# Mutations in a nanobody against an archaeal OB domain

An isoleucine on a strand lay at the heart of the site, its side chain offering a hydrophobic surface and its backbone a partner for hydrogen bonds. It belonged to the target, an OB domain-containing protein from Candidatus Nanohaloarchaea, and the binder was a nanobody of 113 residues. Nothing was measured: all structures and binding outcomes were computed.

Target sequence: MRNSRILIVASTFLLLLSVSSHEQIKETEIHDIQPQDIGEKLKIRGTVVSFSKYGATTMMTISDNTGILKAVSFDSNKRFSTGQRIEARGKVTMYEGKLEVVIDSVSRV

Starting nanobody: QVQLVESGGGLVQPGRSLRLSCAASGYISSDDVMAWYRQAPGKQRELVASINYEGTAYYADSVKGRFTISRDNGKNTVYLQMNSLKPEDTAVYYCNVTGLIYWGQGTQVTVSS

The two are predicted to dock like this:
Amino acid sequence: MRNSRILIVASTFLLLLSVSSHEQIKETEIHDIQPQDIGEKLKIRGTVVSFSKYGATTMMTISDNTGILKAVSFDSNKRFSTGQRIEARGKVTMYEGKLEVVIDSVSRV
Amino acid sequence: QVQLVESGGGLVQPGRSLRLSCAASGYISSDDVMAWYRQAPGKQRELVASINYEGTAYYADSVKGRFTISRDNGKNTVYLQMNSLKPEDTAVYYCNVTGLIYWGQGTQVTVSS
Repeated sequence: MRNSRILIVASTFLLLLSVSSHEQIKETEIHDIQPQDIGEKLKIRGTVVSFSKYGATTMMTISDNTGILKAVSFDSNKRFSTGQRIEARGKVTMYEGKLEVVIDSVSRV
Repeated sequence: QVQLVESGGGLVQPGRSLRLSCAASGYISSDDVMAWYRQAPGKQRELVASINYEGTAYYADSVKGRFTISRDNGKNTVYLQMNSLKPEDTAVYYCNVTGLIYWGQGTQVTVSS
């Protein structure tokens, strides 16, 4: 939930409006993902450069023009080939000291 | 705190070959993908090839069949063998690794008559 601009104004009413406004997931380049984004939802477009499935866990590595990021799904039957362009939506997390995304949805683009 | 040093670039004639190397100092996890990107003047950086720890590779369409990526996990080094070079392969070549937020100086490849 994004509320940084509202906190500068410092009003509970403005914070409530920000929370109740548009549900838009920000398209984000991999390089711009930062530790302060942990817990935030975002979407990334990129190329699948590695894909592995371990039971119900799907792990993929996505490259865009700015970097390489691991994305993980714990409940997915979808498979992707390396080289496919995809859009991944999910929540930024930290695992073993590295940022990654836990996927809500992934689709071909 | 990984540092990457690219090397092996140069000036070559079309149809010739070059081999690029990228040595990483610092820790590289067995979950990490290593990759080569390139950037020509006035263009966006683009992914050229990537390779995971097990040796599974991906190639951009523009280089498939001509370039081969490999890695030596014992040396934390990734290589790019570039065969049948064309003028459009002229670029600064960079390596990168999963989670790294900065880029090295790269190595210049120039393919010209």

Residues are numbered sequentially along each chain, not by an antibody scheme. At the start, the binder's Y37 and T98 rested against that isoleucine, I68, and its G99 formed a backbone hydrogen bond with it. In CDR1, D31 and D32 paired with target K70 and K98, respectively, while CDR2 lay over target V49. Each variant was made from, and compared with, the best design so far, called the template.

## 1. V33Y and V97M

Against the template, V33Y with V97M was predicted to leave the nanobody a much poorer binder. V33 in CDR1 had rested on target T61, and V97 in CDR3 had grazed target I68. The variant could not be placed reliably on the target. Both new side chains were larger, so crowding was plausible, although neither could be blamed alone.

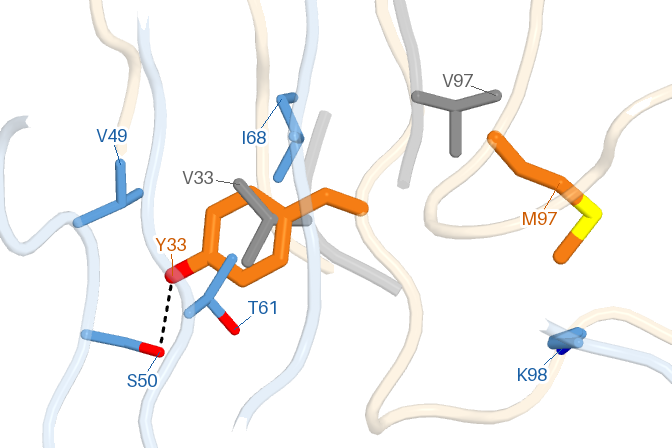
V33Y and V97M near target V49, T61, I68 and K98, with old side chains gray, new ones orange and target residues blue. The close-ups each come from a single predicted structure, whose polar contacts are dashed; only those that persist from model to model count as bonds in the text.

## 2. L100N

Given L100N, the variant was expected to surpass the template in binding the target. Neither leucine nor asparagine at this CDR3 position made lasting contact, and the binder's Y37 lost its hydrogen bond to the backbone of target D64. The contacts did not explain the gain, though a polar residue may have suited a position left uncovered by the target. L100N was carried forward.

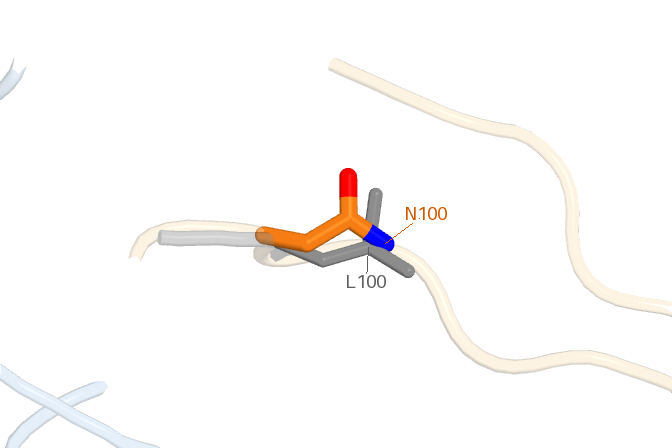
L100N, with no target residue close enough to be drawn.

## 3. D31G and D32N

Due to D31G and D32N, the modelled interaction was severely undermined. These CDR1 aspartates had formed salt bridges with target K70 and K98, and their neutral replacements yielded no trustworthy binding arrangement. The lysines probably favored a negative charge nearby, but the double mutation could not show which aspartate mattered more.

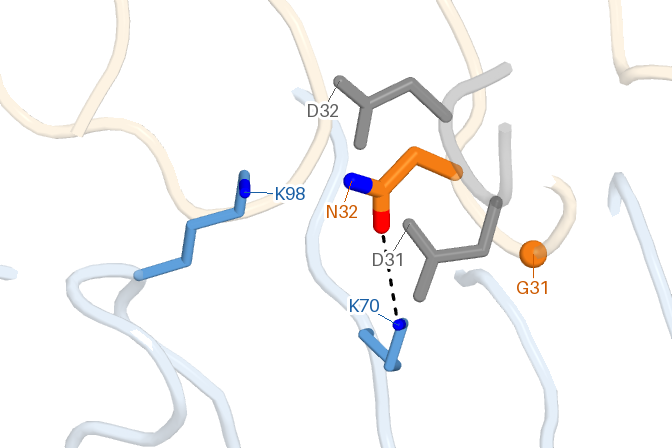
D31G and D32N with target K70 and K98.

## 4. V33Y and S50D

With V33Y and S50D, the nanobody was predicted to be a far poorer binder than the template. Its V33 had touched target V49 and T61, and its S50, in CDR2, had also leaned on V49. The variant's position on the target was uncertain. Tyrosine may have been too bulky, and aspartate would have brought charge to a hydrophobic surface, but the effects were not separated.

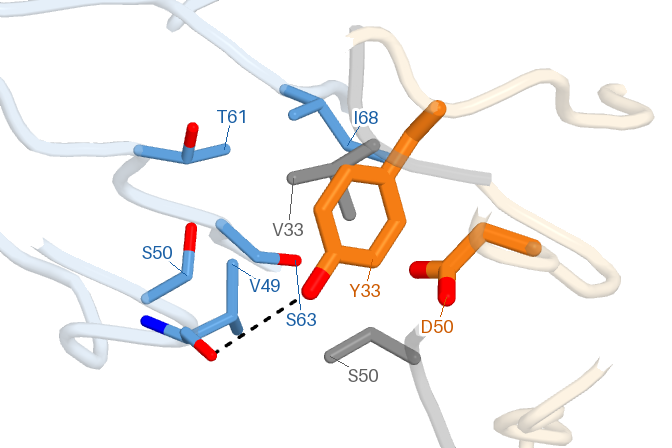
V33Y and S50D near target V49, S50, T61, S63 and I68.

## 5. T98Y

Given T98Y, the variant was expected to fall far short of the template in binding. The CDR3 threonine had nestled against target I68 and L69, whereas tyrosine gave no dependable complex. Because this mutation came alone, the loss could be assigned to it, and it suggested that the space beside the target strand was too tight for an aromatic ring.

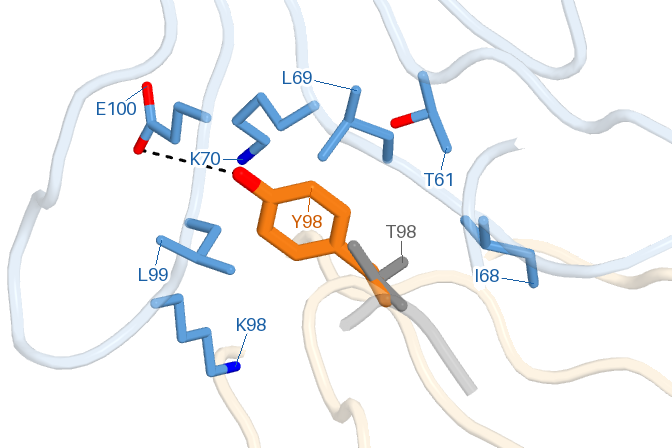
T98Y among target T61, I68, L69, K70, K98, L99 and E100.

## 6. Y58A

Due to Y58A, the predicted interaction was greatly weakened. The CDR2 tyrosine had covered target T47 and G83, and alanine kept no persistent contact. The binder shifted, bringing its T98 against target K70. That contact evidently did not compensate, perhaps because this particular rearrangement fitted poorly overall.

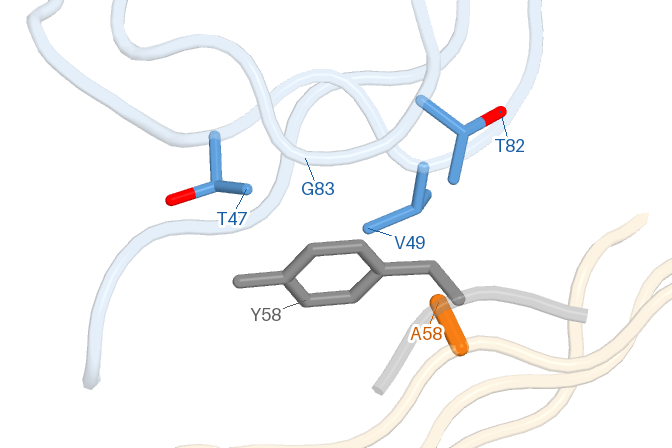
Y58A beside target T47, V49, T82 and G83.

## 7. Y58W

Against the template, Y58W was predicted to leave the nanobody a poorer binder. Tryptophan kept the contact with target T47 but lost that with G83. Elsewhere, the binder's A35 met target I68 and its Y37 met G67. The larger ring may have sat less comfortably on this surface, and the added contacts brought no net benefit.

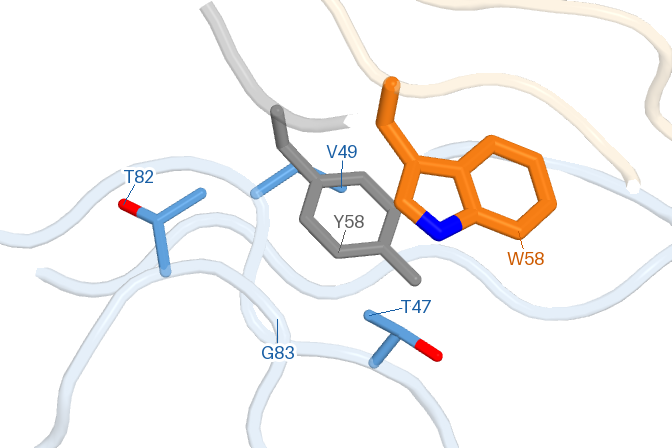
Y58W beside target T47, V49, T82 and G83.

## 8. Y58S

Given Y58S, the variant was expected to roughly equal the template in binding. Serine gave up the contacts with target T47 and G83, and the binder moved. Its Y27 backbone gained a hydrogen bond to target K98, D32 paired with K70, and V33 reached I68. In exchange, Y37 parted from target S63 and I68, and binder S50 from V49. A ring at position 58 was thus dispensable, apparently when a new fit made up for it. The template was retained.

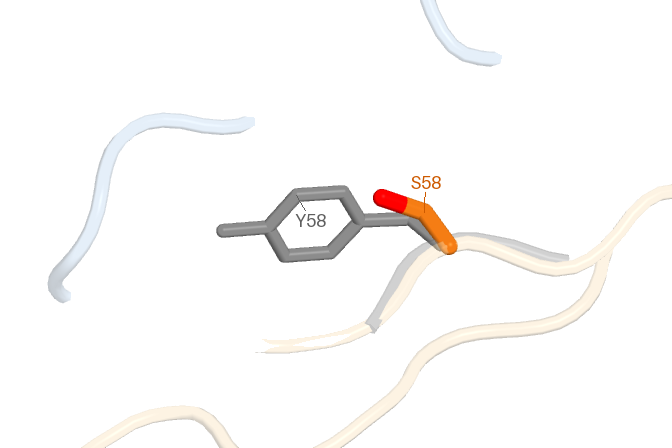
Y58S, with the old binder laid onto the new pose and no target residue near enough to be drawn.

## 9. Y58R and G99S

Due to Y58R and G99S, the computed interaction was badly undermined. Binder Y58 had lain on target T47 and G83, while G99 in CDR3 had bonded backbone to backbone with I68. No convincing complex emerged. Arginine brought a long, charged side chain and serine restricted a flexible backbone, and either could have been responsible.

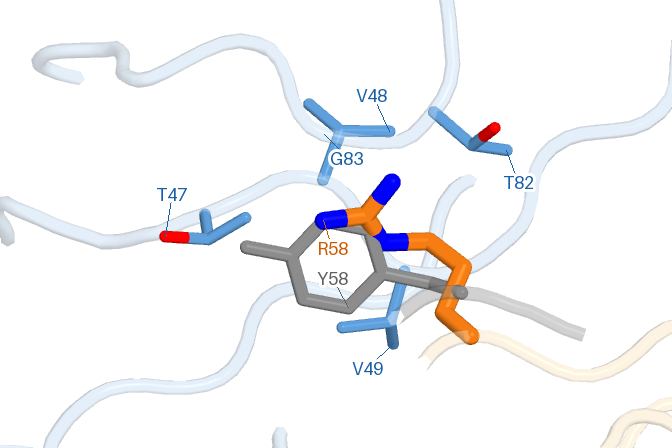
Y58R near target T47, V48, V49, T82 and G83.

## 10. T98H and G99I

Together, T98H and G99I were predicted to leave the nanobody a much poorer binder. The original CDR3 pair had engaged target I68 and L69, threonine by close contact and glycine through its backbone. The variant could not be positioned with confidence. As with T98Y, added bulk against this strand was a likely cause, though its share at each position was unknown.

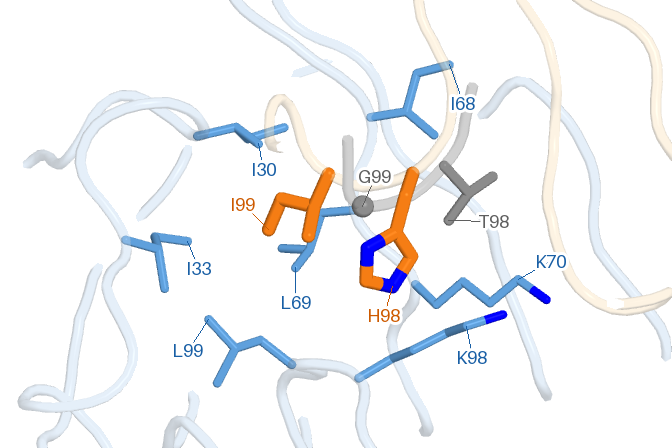
T98H and G99I near target I30, I33, I68, L69, K70, K98 and L99.

## 11. D31E and S50N

Given D31E and S50N, the variant was expected to bind far less well than the template. Yet glutamate preserved the salt bridge with target K70, and asparagine still touched V49. The binder shifted, its V33 and A35 meeting target I68 while Y37 moved from I68 to G67. These contacts did not account for so large a loss, a reminder that preserving local interactions need not preserve predicted affinity.

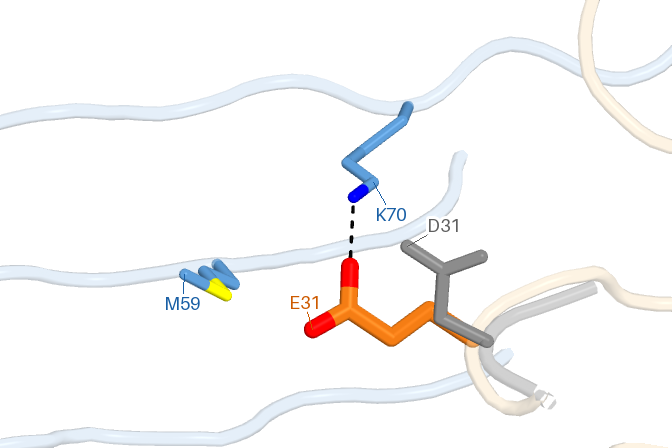
D31E with target M59 and K70.

## 12. S50K and T98P

Due to S50K and T98P, the modelled interaction was sharply weakened. Binder S50 had adjoined target V49, and T98 had adjoined I68 and L69, but the variant found no reliable placement. Lysine introduced length and charge beside a hydrophobic residue, while proline constrained CDR3. This variant alone could not distinguish their effects.

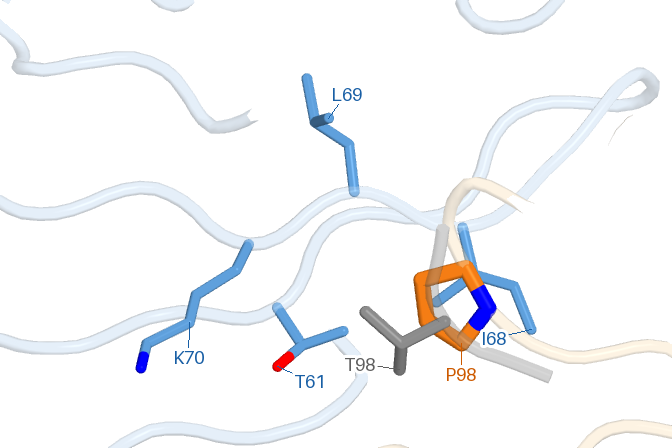
T98P with target T61, I68, L69 and K70, the variant laid onto the earlier design's pose.

## 13. Y58F

Against the template, Y58F was predicted to leave binding essentially unchanged. Phenylalanine kept the contacts with target T47 and G83 and also touched T82. The tyrosine hydroxyl therefore appeared to contribute little in this arrangement. The mutation was not adopted.

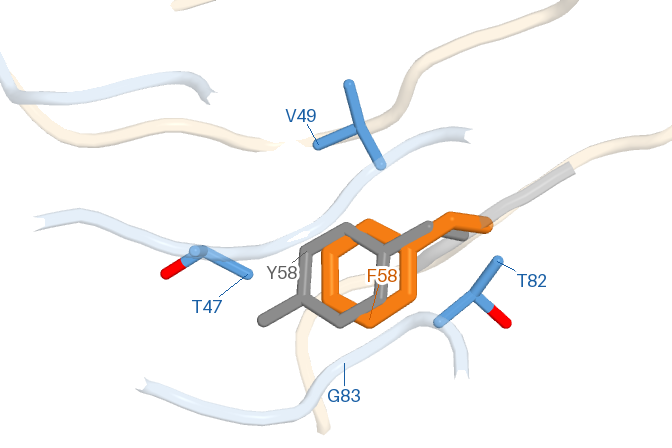
Y58F beside target T47, V49, T82 and G83.

## 14. A57T and T98P

Given A57T and T98P, the variant was expected to far surpass the template in binding. Position 57 in CDR2 made no lasting contact before or after, whereas proline kept target I68 and L69 and added T61. The binder shifted: D32 gained a salt bridge with target K70, V33 reached I68, and Y37 met G67. Meanwhile, Y37 left target S63 and I68, and binder S50 left V49.

Proline's compact ring may have filled the space while steadying CDR3, although a contribution from A57T could not be excluded. The result also cast suspicion on S50K in variant 12. Both A57T and T98P were carried forward.

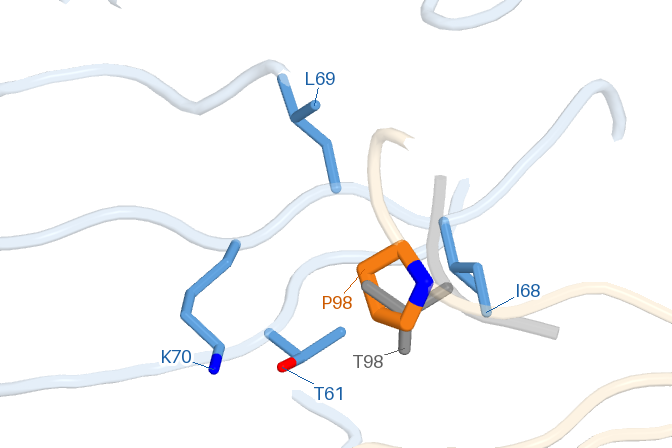
T98P with target T61, I68, L69 and K70.

## 15. D32Y

Due to D32Y, the predicted interaction was undermined. In the new template, this CDR1 aspartate formed salt bridges with target K70 and K98, whereas tyrosine held no regular contact. The binder's V97 came against K98 without making up the difference. This single mutation supported the inference that the lysines favored an acidic partner.

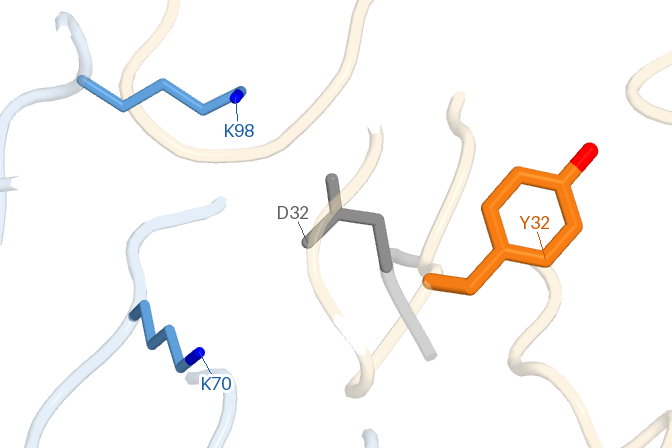
D32Y with target K70 and K98.

## 16. Y27L and Y58N

Against the template, Y27L with Y58N was predicted to leave the nanobody a better binder. Leucine in CDR1 only brushed target K98, as tyrosine had. Y58, by now barely in reach of target V49, gave way to an asparagine that sat against it. The smaller residue may have suited the shifted arrangement, but neither mutation was tested alone. Both joined the template.

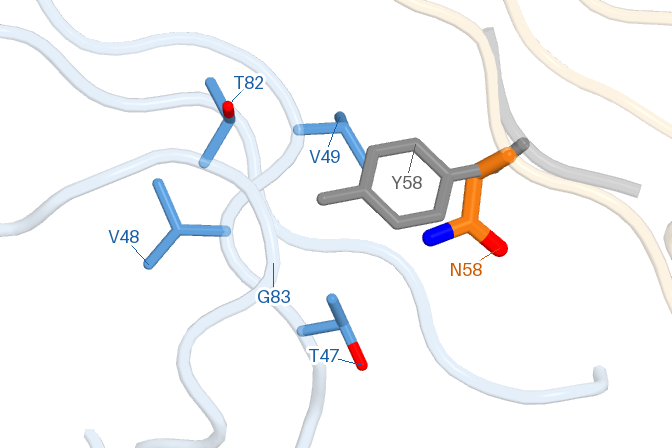
Y58N near target T47, V48, V49, T82 and G83.

## 17. D31E and V97I

Given D31E and V97I, the variant was expected to bind about as well as the template. Binder D31 had only skimmed target Y54, whereas glutamate formed a salt bridge with K98. Isoleucine lay against K98, which valine had grazed along with I68. However, D32 traded its salt bridges for a hydrogen bond to target S50, and V33 lost I68. Gains and losses apparently balanced, and the template was kept.

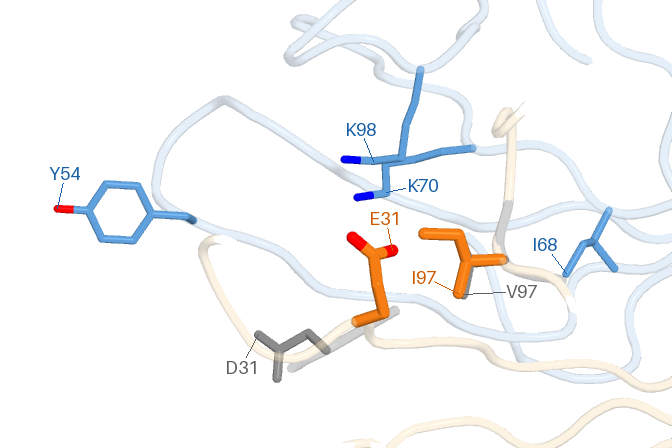
D31E and V97I near target Y54, I68, K70 and K98.

## 18. G99T and I101L

Due to G99T and I101L, the computed interaction was severely undermined. In the template, binder G99 now made its backbone hydrogen bond with target L99, and I101, also in CDR3, rested on P35 and L99. The variant gave no credible complex. Replacing glycine seemed the more disruptive change, but leucine's different branching could also have spoiled the fit.

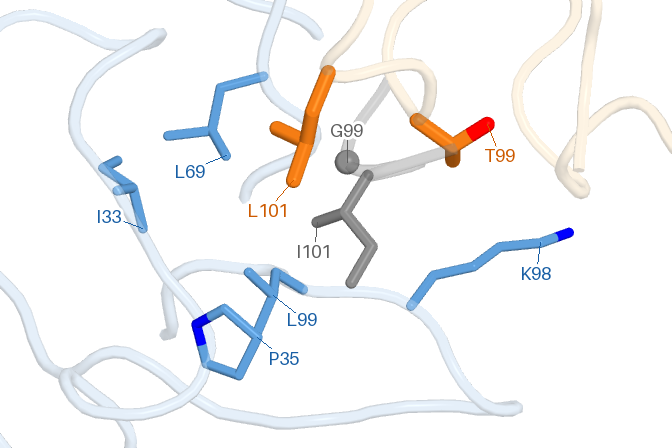
G99T and I101L near target I33, P35, L69, K98 and L99.

## 19. G99P

Against the template, G99P was predicted to leave the nanobody a far poorer binder. Glycine had bonded to the backbone of target L99, and with proline no binding arrangement could be trusted. Proline lacks an amide hydrogen and restricts the backbone. Together with the serine, isoleucine and threonine variants, which all carried a second mutation, this suggested that the position needed glycine's small size or flexibility.

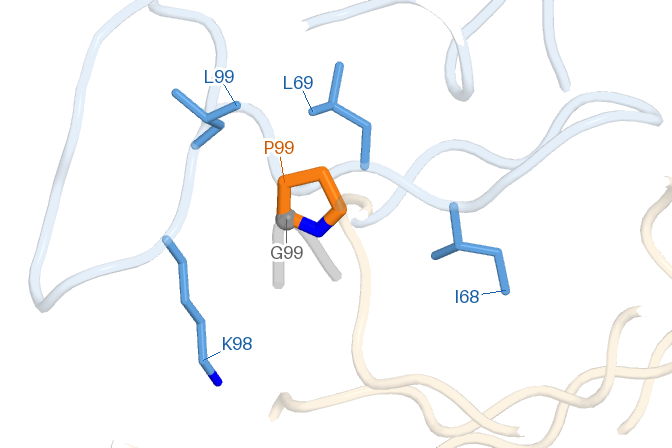
G99P near target I68, L69, K98 and L99.

## What the predictions favored

The best design was variant 16, carrying Y27L, A57T, Y58N, T98P and L100N. It was predicted to bind far better than the starting nanobody, and its interface was modelled with confidence.

Final nanobody: QVQLVESGGGLVQPGRSLRLSCAASGLISSDDVMAWYRQAPGKQRELVASINYEGTTNYADSVKGRFTISRDNGKNTVYLQMNSLKPEDTAVYYCNVPGNIYWGQGTQVTVSS

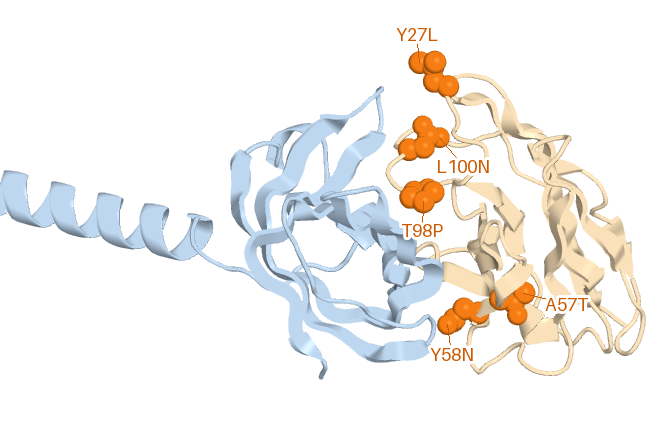
The final complex, with the target pale blue, the binder pale orange and side chains that differ from the start as orange spheres.

The predictions favored compact, nonpolar residues over target V49, T61, I68 and L69, supplied by the binder's V33 and P98. Beside them, CDR3 appeared to need G99 for a backbone hydrogen bond with target L99, while I101 covered P35 and L99. Target K70 and K98 favored an acidic partner, best supported at D32.

Framework residues Y37 and L47 lay against target G67 and bonded to the backbone of I68 and N65, respectively, although neither was mutated. In CDR2, N52 bonded to the backbone of target V49 and N58 rested against that residue. The preference at position 58 seemed to depend on how the binder sat, and the best design had polar residues at the non-contacting positions 57 and 100.

The predictions argued against an aromatic ring at binder position 98, tyrosine at 32, alanine or tryptophan at 58 in the earlier arrangement, and any replacement of G99. Tyrosine at 33 and substitutions of binder S50 were also disfavored, though only in combination with other mutations.